A surface made of loops and short stretches of strand poses a mixed chemical problem. Exposed nonpolar side chains need covering, while the charges and backbone groups beside them need partners to replace the water that a binder displaces. The site considered here, on a META domain-containing protein from Gulosibacter, offers all of these, and the binder is a 112-residue nanobody. The structures and outcomes that follow are model predictions, and none has been checked by experiment.

Target sequence, possibly a single domain of the protein: MPRLPFVGRYVFSALAATAGFLFLTSCSAEEAAPVPSPHGFWGSEASDQPNLSFSGDTVHGTDGCNRLNGTWRHDVNDRIRFEEITSTRMHCDWVNTWLEELDTAVIHGDEMHVFNSSGVEIGTLTKN

Starting nanobody: EVQLVESGGGLVQAGGSLRLSCVASGITLSSYARAWYRQPPGNERDWVATIQGGHTSYADSVKGRFTVSRDNAKNTLYLQMNSLEPEDTATYYCWDWDYNIWGQGTLVTVSS

Structure prediction before any mutation:
Amino acid sequence: MPRLPFVGRYVFSALAATAGFLFLTSCSAEEAAPVPSPHGFWGSEASDQPNLSFSGDTVHGTDGCNRLNGTWRHDVNDRIRFEEITSTRMHCDWVNTWLEELDTAVIHGDEMHVFNSSGVEIGTLTKN
Amino acid sequence: EVQLVESGGGLVQAGGSLRLSCVASGITLSSYARAWYRQPPGNERDWVATIQGGHTSYADSVKGRFTVSRDNAKNTLYLQMNSLEPEDTATYYCWDWDYNIWGQGTLVTVSS
């Protein structure tokens, strides 16, 4: 099915000059690459290892200790935004629970790069 | 049908001991976490202890007094509570990571 391109705004400015008027089409010019889908499983099923599973608009998984559940959506520039993530709030002093700070992610190939709310990359998950 | 059923709660004097049990049915034990939480009267539910993959961890308030363990053959999680204090009075719940389910809870009352 053909994609609908993102249409730039048409200009409302009405200038009285009629001859030689050129519409400069706003080229939102660059055909975007296909949006990578996060659907599927990222990370490891081994205990104490982080993972995320995406299905529809939901996401669930673990930071290696706690169960994580919530939703996701695409944000600007195909960034993944995690929303309303809940956690079971245990402490596992043998686990680096870095994934619990997740806020956004981007996909590069088979890797999901995860960022906290300050925009700092906190880790990566490999597609499984 | 998946269920967790806690038992072993009751009234005990300060300094005493109780052992709580949580029997799981309709699920198989996994390598993911199982945990005990407690809800003191009029307060939020607080984490107490976790067992995952042979590792255990405890809230600071119970370290050295409480021990979590499991018996995979009986699909049962235990909480051994020693040197009980009135502040340990709460409803105790077990929780399973895989199914994200809670038991009904068992009340522990520690009198001074």
């Amino acid at each position: 099915m053909p994609r609908l391109p993102f249409v730039g705004r048409y200009v409302f400015s009405a200038l009285a000059a009629t001859a030689g008027f050129l519409f400069l089409t706003s080229c939102s010019a660059e055909e975007a690459a296909p949006v990578p889908s996060p659907h599927g499983f990222w990370g490891s099923e081994a205990s104490d290892q982080p993972n995320l599973s995406f299905s529809g608009d939901t996401v669930h998984g673990t930071d290696g200790c706690n169960r994580l559940n919530g939703t996701w959506r695409h944000d600007v520039n195909d960034r993944i935004r995690f929303e309303e993530i809940t956690s079971t709030r245990m402490h596992c002093d043998w686990v680096n629970t870095w994934l619990e700070e997740l806020d956004t992610a981007v996909i590069h190939g088979d890797e999901m790069h995860v960022f906290n709310s300050s925009g700092v990359e906190i880790g990566t998950l490999t597609k499984n | 049908e998946v269920q967790l059923v806690e038992s072993g709660g009751g009234l005990v004097q300060a300094g005493g001991s109780l052992r709580l049990s949580c029997v799981a049915s309709g699920i198989t034990l996994s390598s993911y976490a199982r945990a005990w939480y407690r809800q003191p009267p009029g307060n939020e539910r607080d984490w107490v202890a976790t067992i995952q993959g042979g590792h255990t961890s405890y809230a600071d308030s119970v370290k050295g007094r409480f021990t979590v363990s499991r018996d995979n053959a009986k699909n049962t999680l235990y909480l051994q509570m020693n040197s009980l204090e009135p502040e340990d009075t709460a409803t105790y719940y077990c929780w399973d990571w895989d199914y994200n389910i809670w038991g009904q809870g068992t009340l522990v009352t520690v009198s001074s």

Residues are numbered sequentially along each chain, without an antibody numbering scheme. At the outset, the nanobody's framework reaches the target's loop around Thr88, Met90 and His91. Its CDR2 loop faces the target's Met90 and Trp94, and its CDR3 loop gathers around the target's Arg67. Each candidate is built on, and compared with, the best design so far, called the template. Every change is made in the nanobody.

The first candidate carries Thr50→Val in CDR2, where the threonine lies against the target's Met90. It comes out ahead in the prediction and becomes the template. Valine keeps the same contact. The two side chains have nearly the same shape, but valine has a methyl in place of the hydroxyl, which probably makes it a better neighbor for a nonpolar methionine.

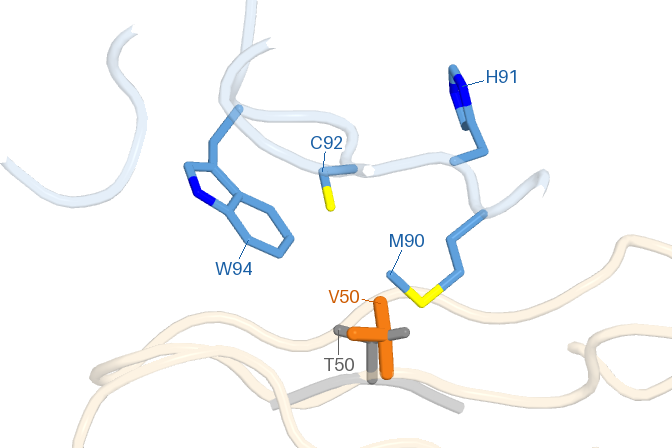
Thr50→Val near the target's Met90, His91 and Trp94, with the old side chain gray, the new one orange and target residues blue. Throughout, dashed lines are the polar contacts of just the one model drawn; the text follows the consensus of the predictions, so the two can differ.

Also in CDR2, Gln52→Tyr replaces a side chain that hydrogen-bonds to the target's Asp48 and Gly64 backbone and rests against its Trp94. The prediction puts this candidate about level, so Gln52 stays. Tyrosine bonds to the backbone of the target's Asp48 and Gly64 and lies against Gly64, Cys65, Cys92 and Trp94, while the binder's Ser57 also meets Trp94. Broader contact brings no evident gain, perhaps because it offsets the lost bond to the aspartate side chain.

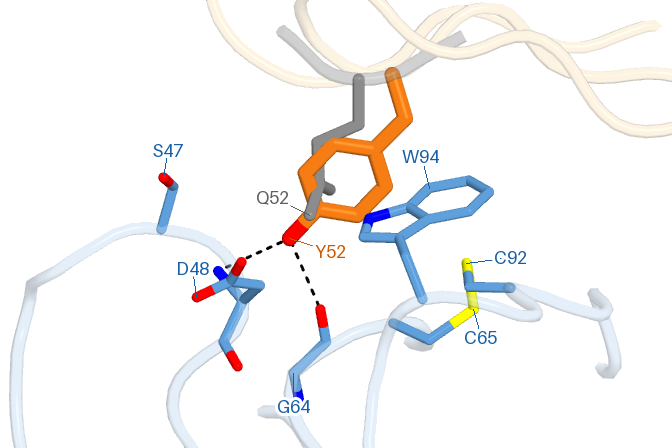
Gln52→Tyr with the target's Asp48, Gly64, Cys65, Cys92 and Trp94.

In CDR3, Asn100→Glu alters a residue that leans on the target's Arg67. Here the candidate comes out ahead, and Glu100 joins the template. Glutamate keeps that contact, forms a salt bridge with the arginine and hydrogen-bonds to the target's Asn69. Its negative charge and longer reach plausibly account for the gain, even though the binder's Trp95 loses touch with the target's Met90.

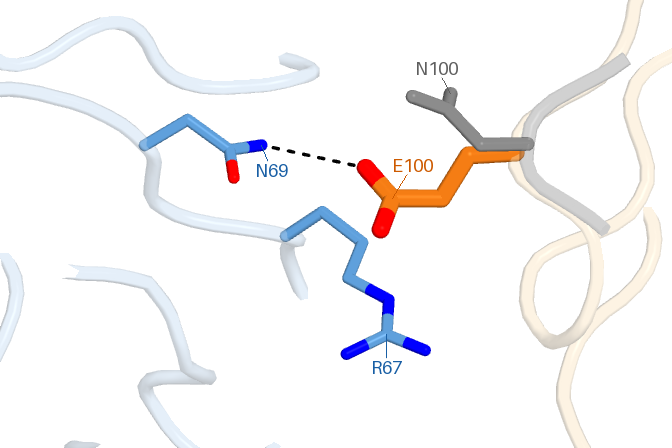
Asn100→Glu beside the target's Arg67 and Asn69.

His55→Met exchanges the CDR2 ring that sits against the target's Trp94 for a flexible, nonpolar chain. This candidate falls far behind in the prediction and is set aside. It has no reliably predicted position on the target, so there are no new contacts to read. One inference is that nonpolar character alone cannot replace the fit of histidine's flat ring against the tryptophan.

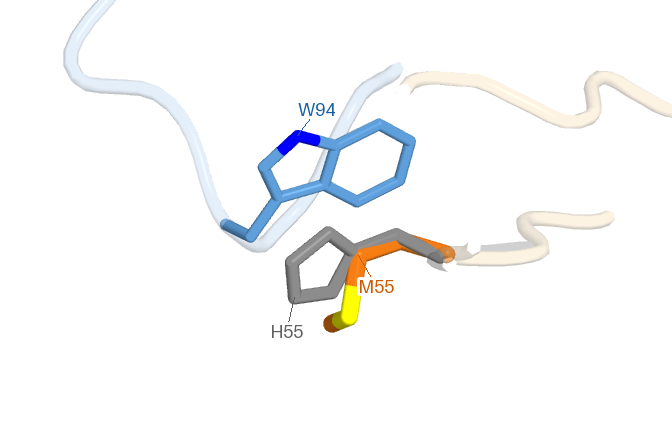
His55→Met overlaid on the template's pose, with the target's Trp94.

Next comes His55→Tyr + Trp97→Lys + Glu100→Ser. Besides the contact of His55 with the target's Trp94, this involves much of CDR3. Trp97 lies against the target's Thr62 and Arg67, hydrogen-bonds to the Cys65 backbone, and bonds to Arg67 through its own backbone, while Glu100 pairs with Arg67 and Asn69. The combination comes out far behind, with no dependable arrangement of the complex, and is dropped. Removing an acid and adding a lysine beside an arginine looks unfavorable, but the effects of the three changes cannot be separated here.

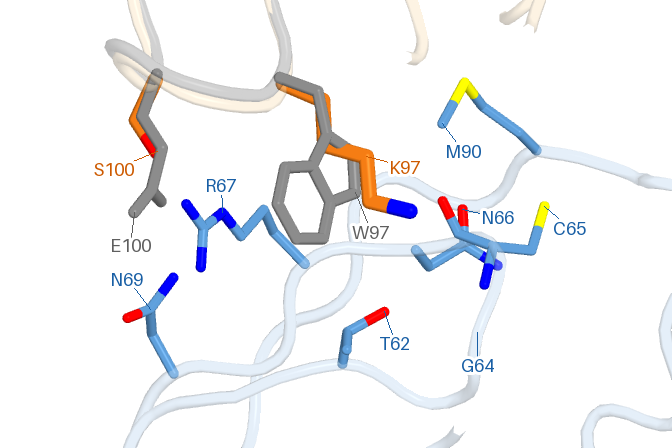
Trp97→Lys and Glu100→Ser overlaid on the template's pose, near the target's Thr62, Cys65, Arg67 and Asn69.

Ser57→Tyr acts on a small CDR2 residue that hydrogen-bonds to the backbone of the target's His91. The prediction places it far behind, and serine is retained. How the variant would sit is uncertain. A serine within bonding distance of the target's main chain may simply leave too little room for an aromatic ring.

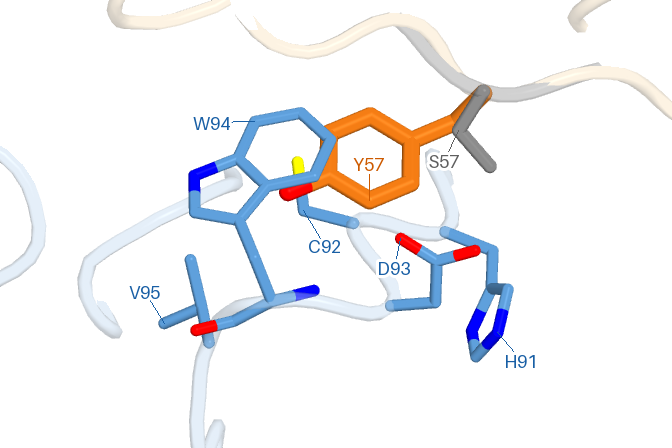
Ser57→Tyr overlaid on the template's pose, alongside the target's loop from His91 to Val95.

With His55→Gly, the side chain that meets the target's Trp94 is removed altogether. This candidate lands far behind the template, without a trustworthy binding geometry, and is discarded. Glycine offers the tryptophan no side chain and may also loosen CDR2. Together with the methionine result, this suggests that the histidine contributes something specific.

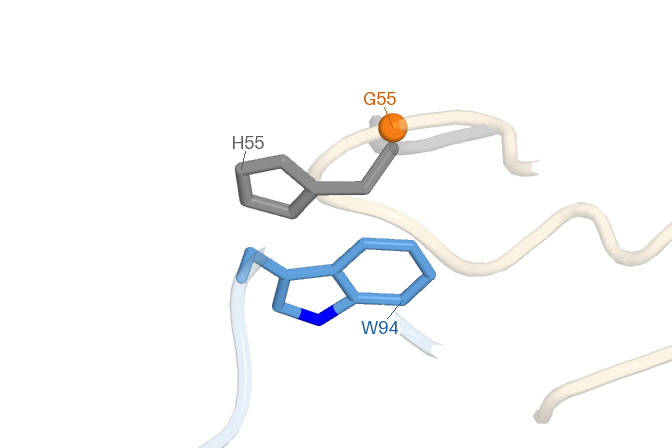
His55→Gly overlaid on the template's pose, with the target's Trp94.

The candidate Val50→Thr + Trp97→Leu + Glu100→Asn alters the residues facing the target's Met90, its Thr62, Cys65 and Arg67, and its Arg67 and Asn69, respectively. It comes out far behind in the prediction, and the template stands. No credible placement emerges. Two of these changes undo earlier gains, so leucine cannot take all the blame. Still, the candidate is just the starting sequence with Leu97, and leucine lacks both the broad ring and the hydrogen-bond donor of tryptophan, which may add to the loss.

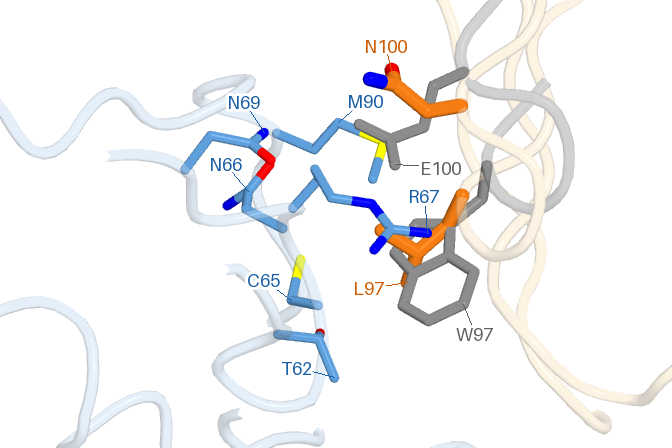
Trp97→Leu and Glu100→Asn among the target's Thr62, Cys65, Arg67 and Asn69.

Ser57→Thr keeps a hydroxyl at the position that bonds to the target's His91 backbone and adds a methyl group. The result is far behind the template, so it is not carried forward. With no convincing model of the complex, the reason has to be inferred. Tyrosine and threonine both keep a hydroxyl and both add bulk, which points to limited space, though threonine's branching could also strain the local backbone.

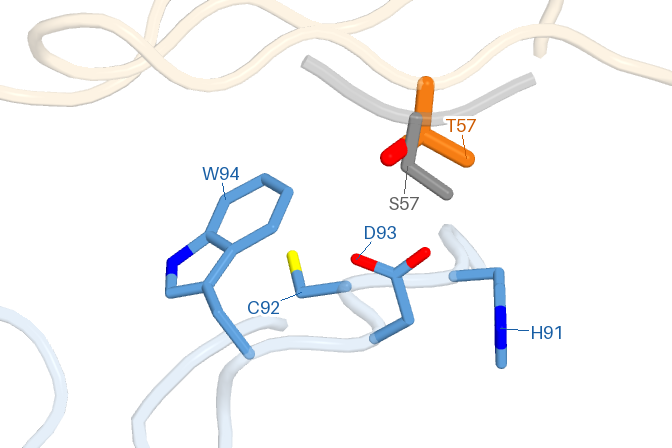
Ser57→Thr next to the target's His91, Cys92, Asp93 and Trp94.

Another combination is Thr56→Asn + Ser57→His + Asp98→Glu. Thr56 only grazes the target's Trp94, Ser57 bonds to its His91 backbone, and Asp98 in CDR3 uses its own backbone to bond to the target's Arg67. In the prediction this candidate trails far behind, and none of its changes is kept. Its position on the target is unresolved. Histidine at 57 fits the pattern of larger residues faring poorly there, although the other two changes may contribute.

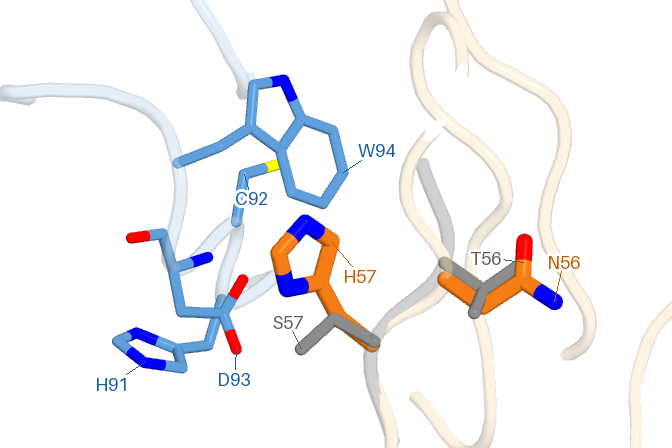
Ser57→His and Thr56→Asn overlaid on the template's pose, facing the target's His91 to Trp94.

Tyr32→Gln + Thr56→Ser + Ser57→Gly combines a CDR1 change with two in CDR2. In the template, Tyr32 and Thr56 make only glancing contact with the target's Glu45 and Trp94, respectively, and Ser57 has its bond to the His91 backbone. This candidate comes out ahead, and all three changes enter the template. Gln32 and Ser56 remain as marginal as their predecessors, and Gly57 merely brushes the target's His91 and Trp94. The contacts do not explain the gain, and no single change can be credited. The serine's hydrogen bond is evidently dispensable in this combination, consistent with small size mattering more at 57.

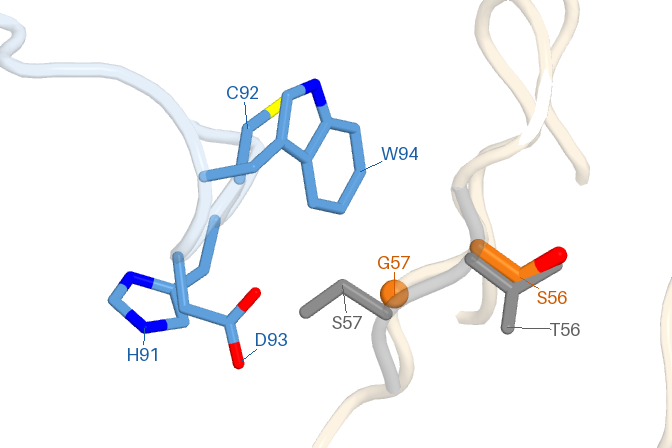
Ser57→Gly and Thr56→Ser facing the target's His91 to Trp94.

His55→Tyr now appears alone, putting a different ring where histidine meets the target's Trp94. The prediction leaves it far behind, with no secure placement, and His55 remains. Aromatic character is therefore not enough. Since methionine, glycine and tyrosine all fare poorly, the position probably depends on histidine's particular size, shape or polarity. This change alone might also have been enough to sink the earlier triple that contained it.

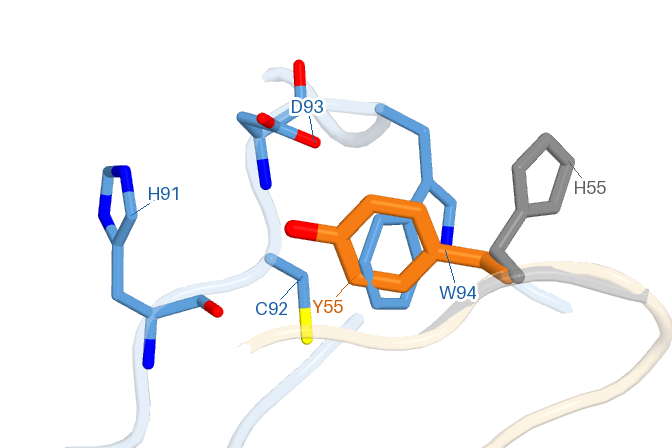
His55→Tyr overlaid on the template's pose, near the target's His91 to Trp94.

Asp98→Ser removes a charge from the CDR3 residue whose backbone hydrogen-bonds to the target's Arg67. The candidate comes out roughly even, and the template keeps aspartate. Serine makes the same bond. Because that contact belongs to the main chain, the side chain appears to matter little in this exchange, even so close to an arginine.

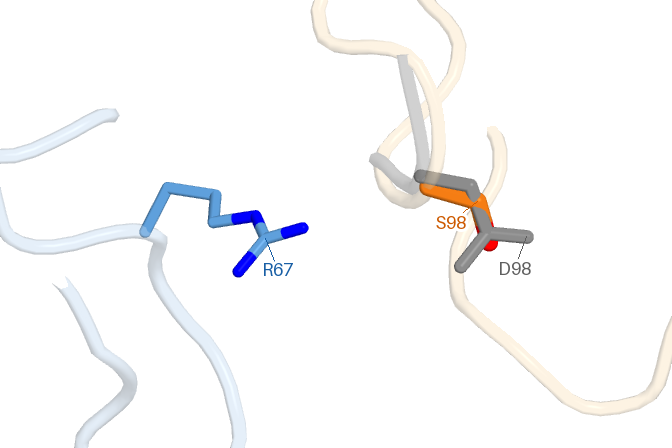
Asp98→Ser beside the target's Arg67.

At the end of CDR1, Ala35→Leu enlarges a residue that lightly touches the target's Met90. It comes out far behind in the prediction and is abandoned. The modelled complex is too uncertain to show contacts. Leucine suits methionine chemically, but the binder's Trp47 and Val50 already lie against Met90, so the extra bulk may crowd an occupied space.

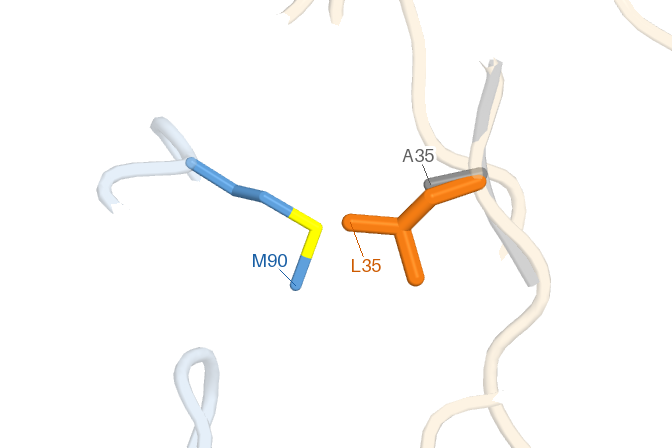
Ala35→Leu overlaid on the template's pose, with the target's Met90.

Gln52→Lys revisits a residue that, in the current template, bonds to the target's Gly64 backbone and rests on its Trp94. This candidate moves ahead in the prediction and becomes the template. Lysine preserves both interactions and adds a salt bridge to the target's Asp48, while the binder's Trp95 regains contact with Met90. Its hydrocarbon stem can lie along the tryptophan as its charged tip reaches the acid. That pairing, which neither glutamine nor tyrosine can offer, is the likely advantage.

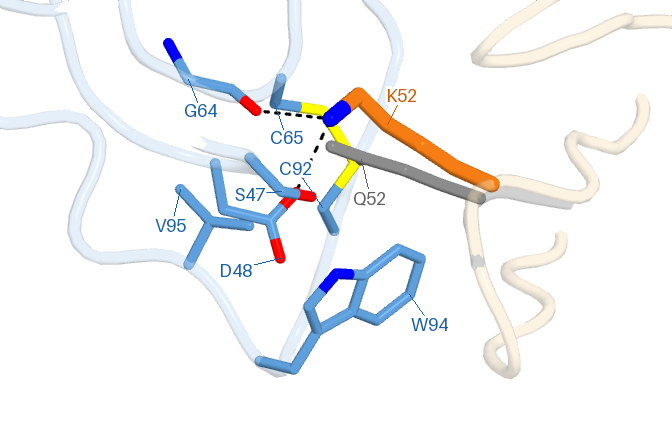
Gln52→Lys with the target's Asp48, Gly64 and Trp94.

Gly57→Trp places the largest side chain where glycine just skims the target's His91 and Trp94. The candidate ends up far behind, lacking a believable fit to the target, and glycine is kept. As with the other enlargements at 57, crowding against the target's loop is the simplest explanation.

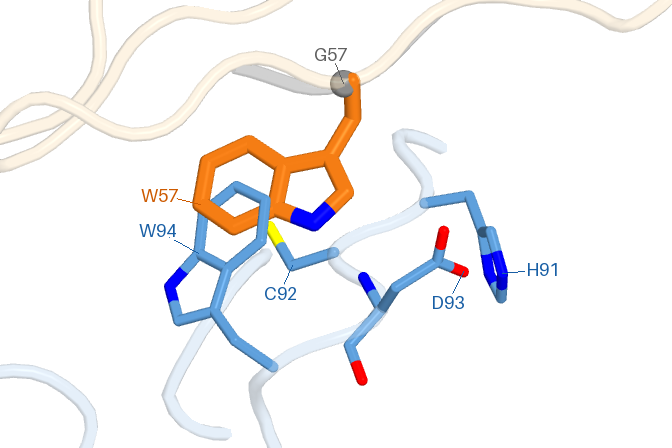
Gly57→Trp overlaid on the template's pose, beside the target's His91 to Trp94.

The best design overall is the start with Tyr32→Gln + Thr50→Val + Gln52→Lys + Thr56→Ser + Ser57→Gly + Asn100→Glu. It comes out far ahead of the starting nanobody in the prediction, and its interface is modelled with confidence.

Final sequence: EVQLVESGGGLVQAGGSLRLSCVASGITLSSQARAWYRQPPGNERDWVAVIKGGHSGYADSVKGRFTVSRDNAKNTLYLQMNSLEPEDTATYYCWDWDYEIWGQGTLVTVSS

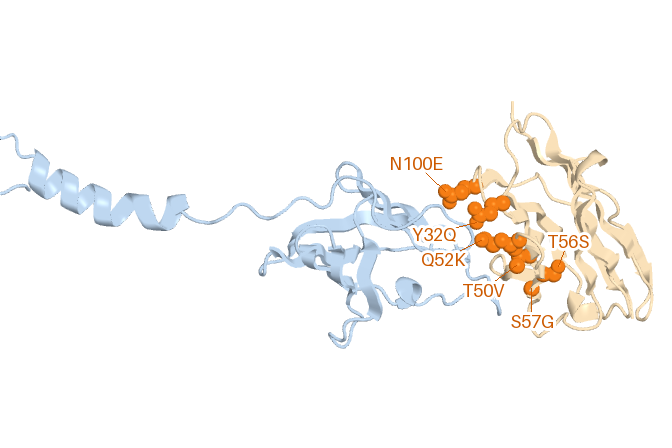
The whole final complex, with the target pale blue, the binder pale orange and side chains that differ from the start shown as orange spheres.

For this target, the predictions favor a nonpolar cover over Met90, with complementary charges nearby. The binder's Trp47, Val50 and Trp95 supply the cover, and its Tyr37 hydrogen-bonds to the target's Thr88 backbone, though of these only position 50 was varied. An acid at binder position 100 suits the target's Arg67 and Asn69, and a lysine at 52 suits its Asp48, Gly64 and Trp94. Histidine is preferred at 55, against the target's Trp94. Tryptophan at 97 spans the target's Thr62, Cys65 and Arg67 and seems worth keeping, although it was replaced only alongside other changes.

The predictions disfavor replacing His55, putting anything larger than serine at 57, or enlarging Ala35 to leucine. They reward a side chain that matches its partner in charge or polarity within the space available, and they give no reward for added bulk alone.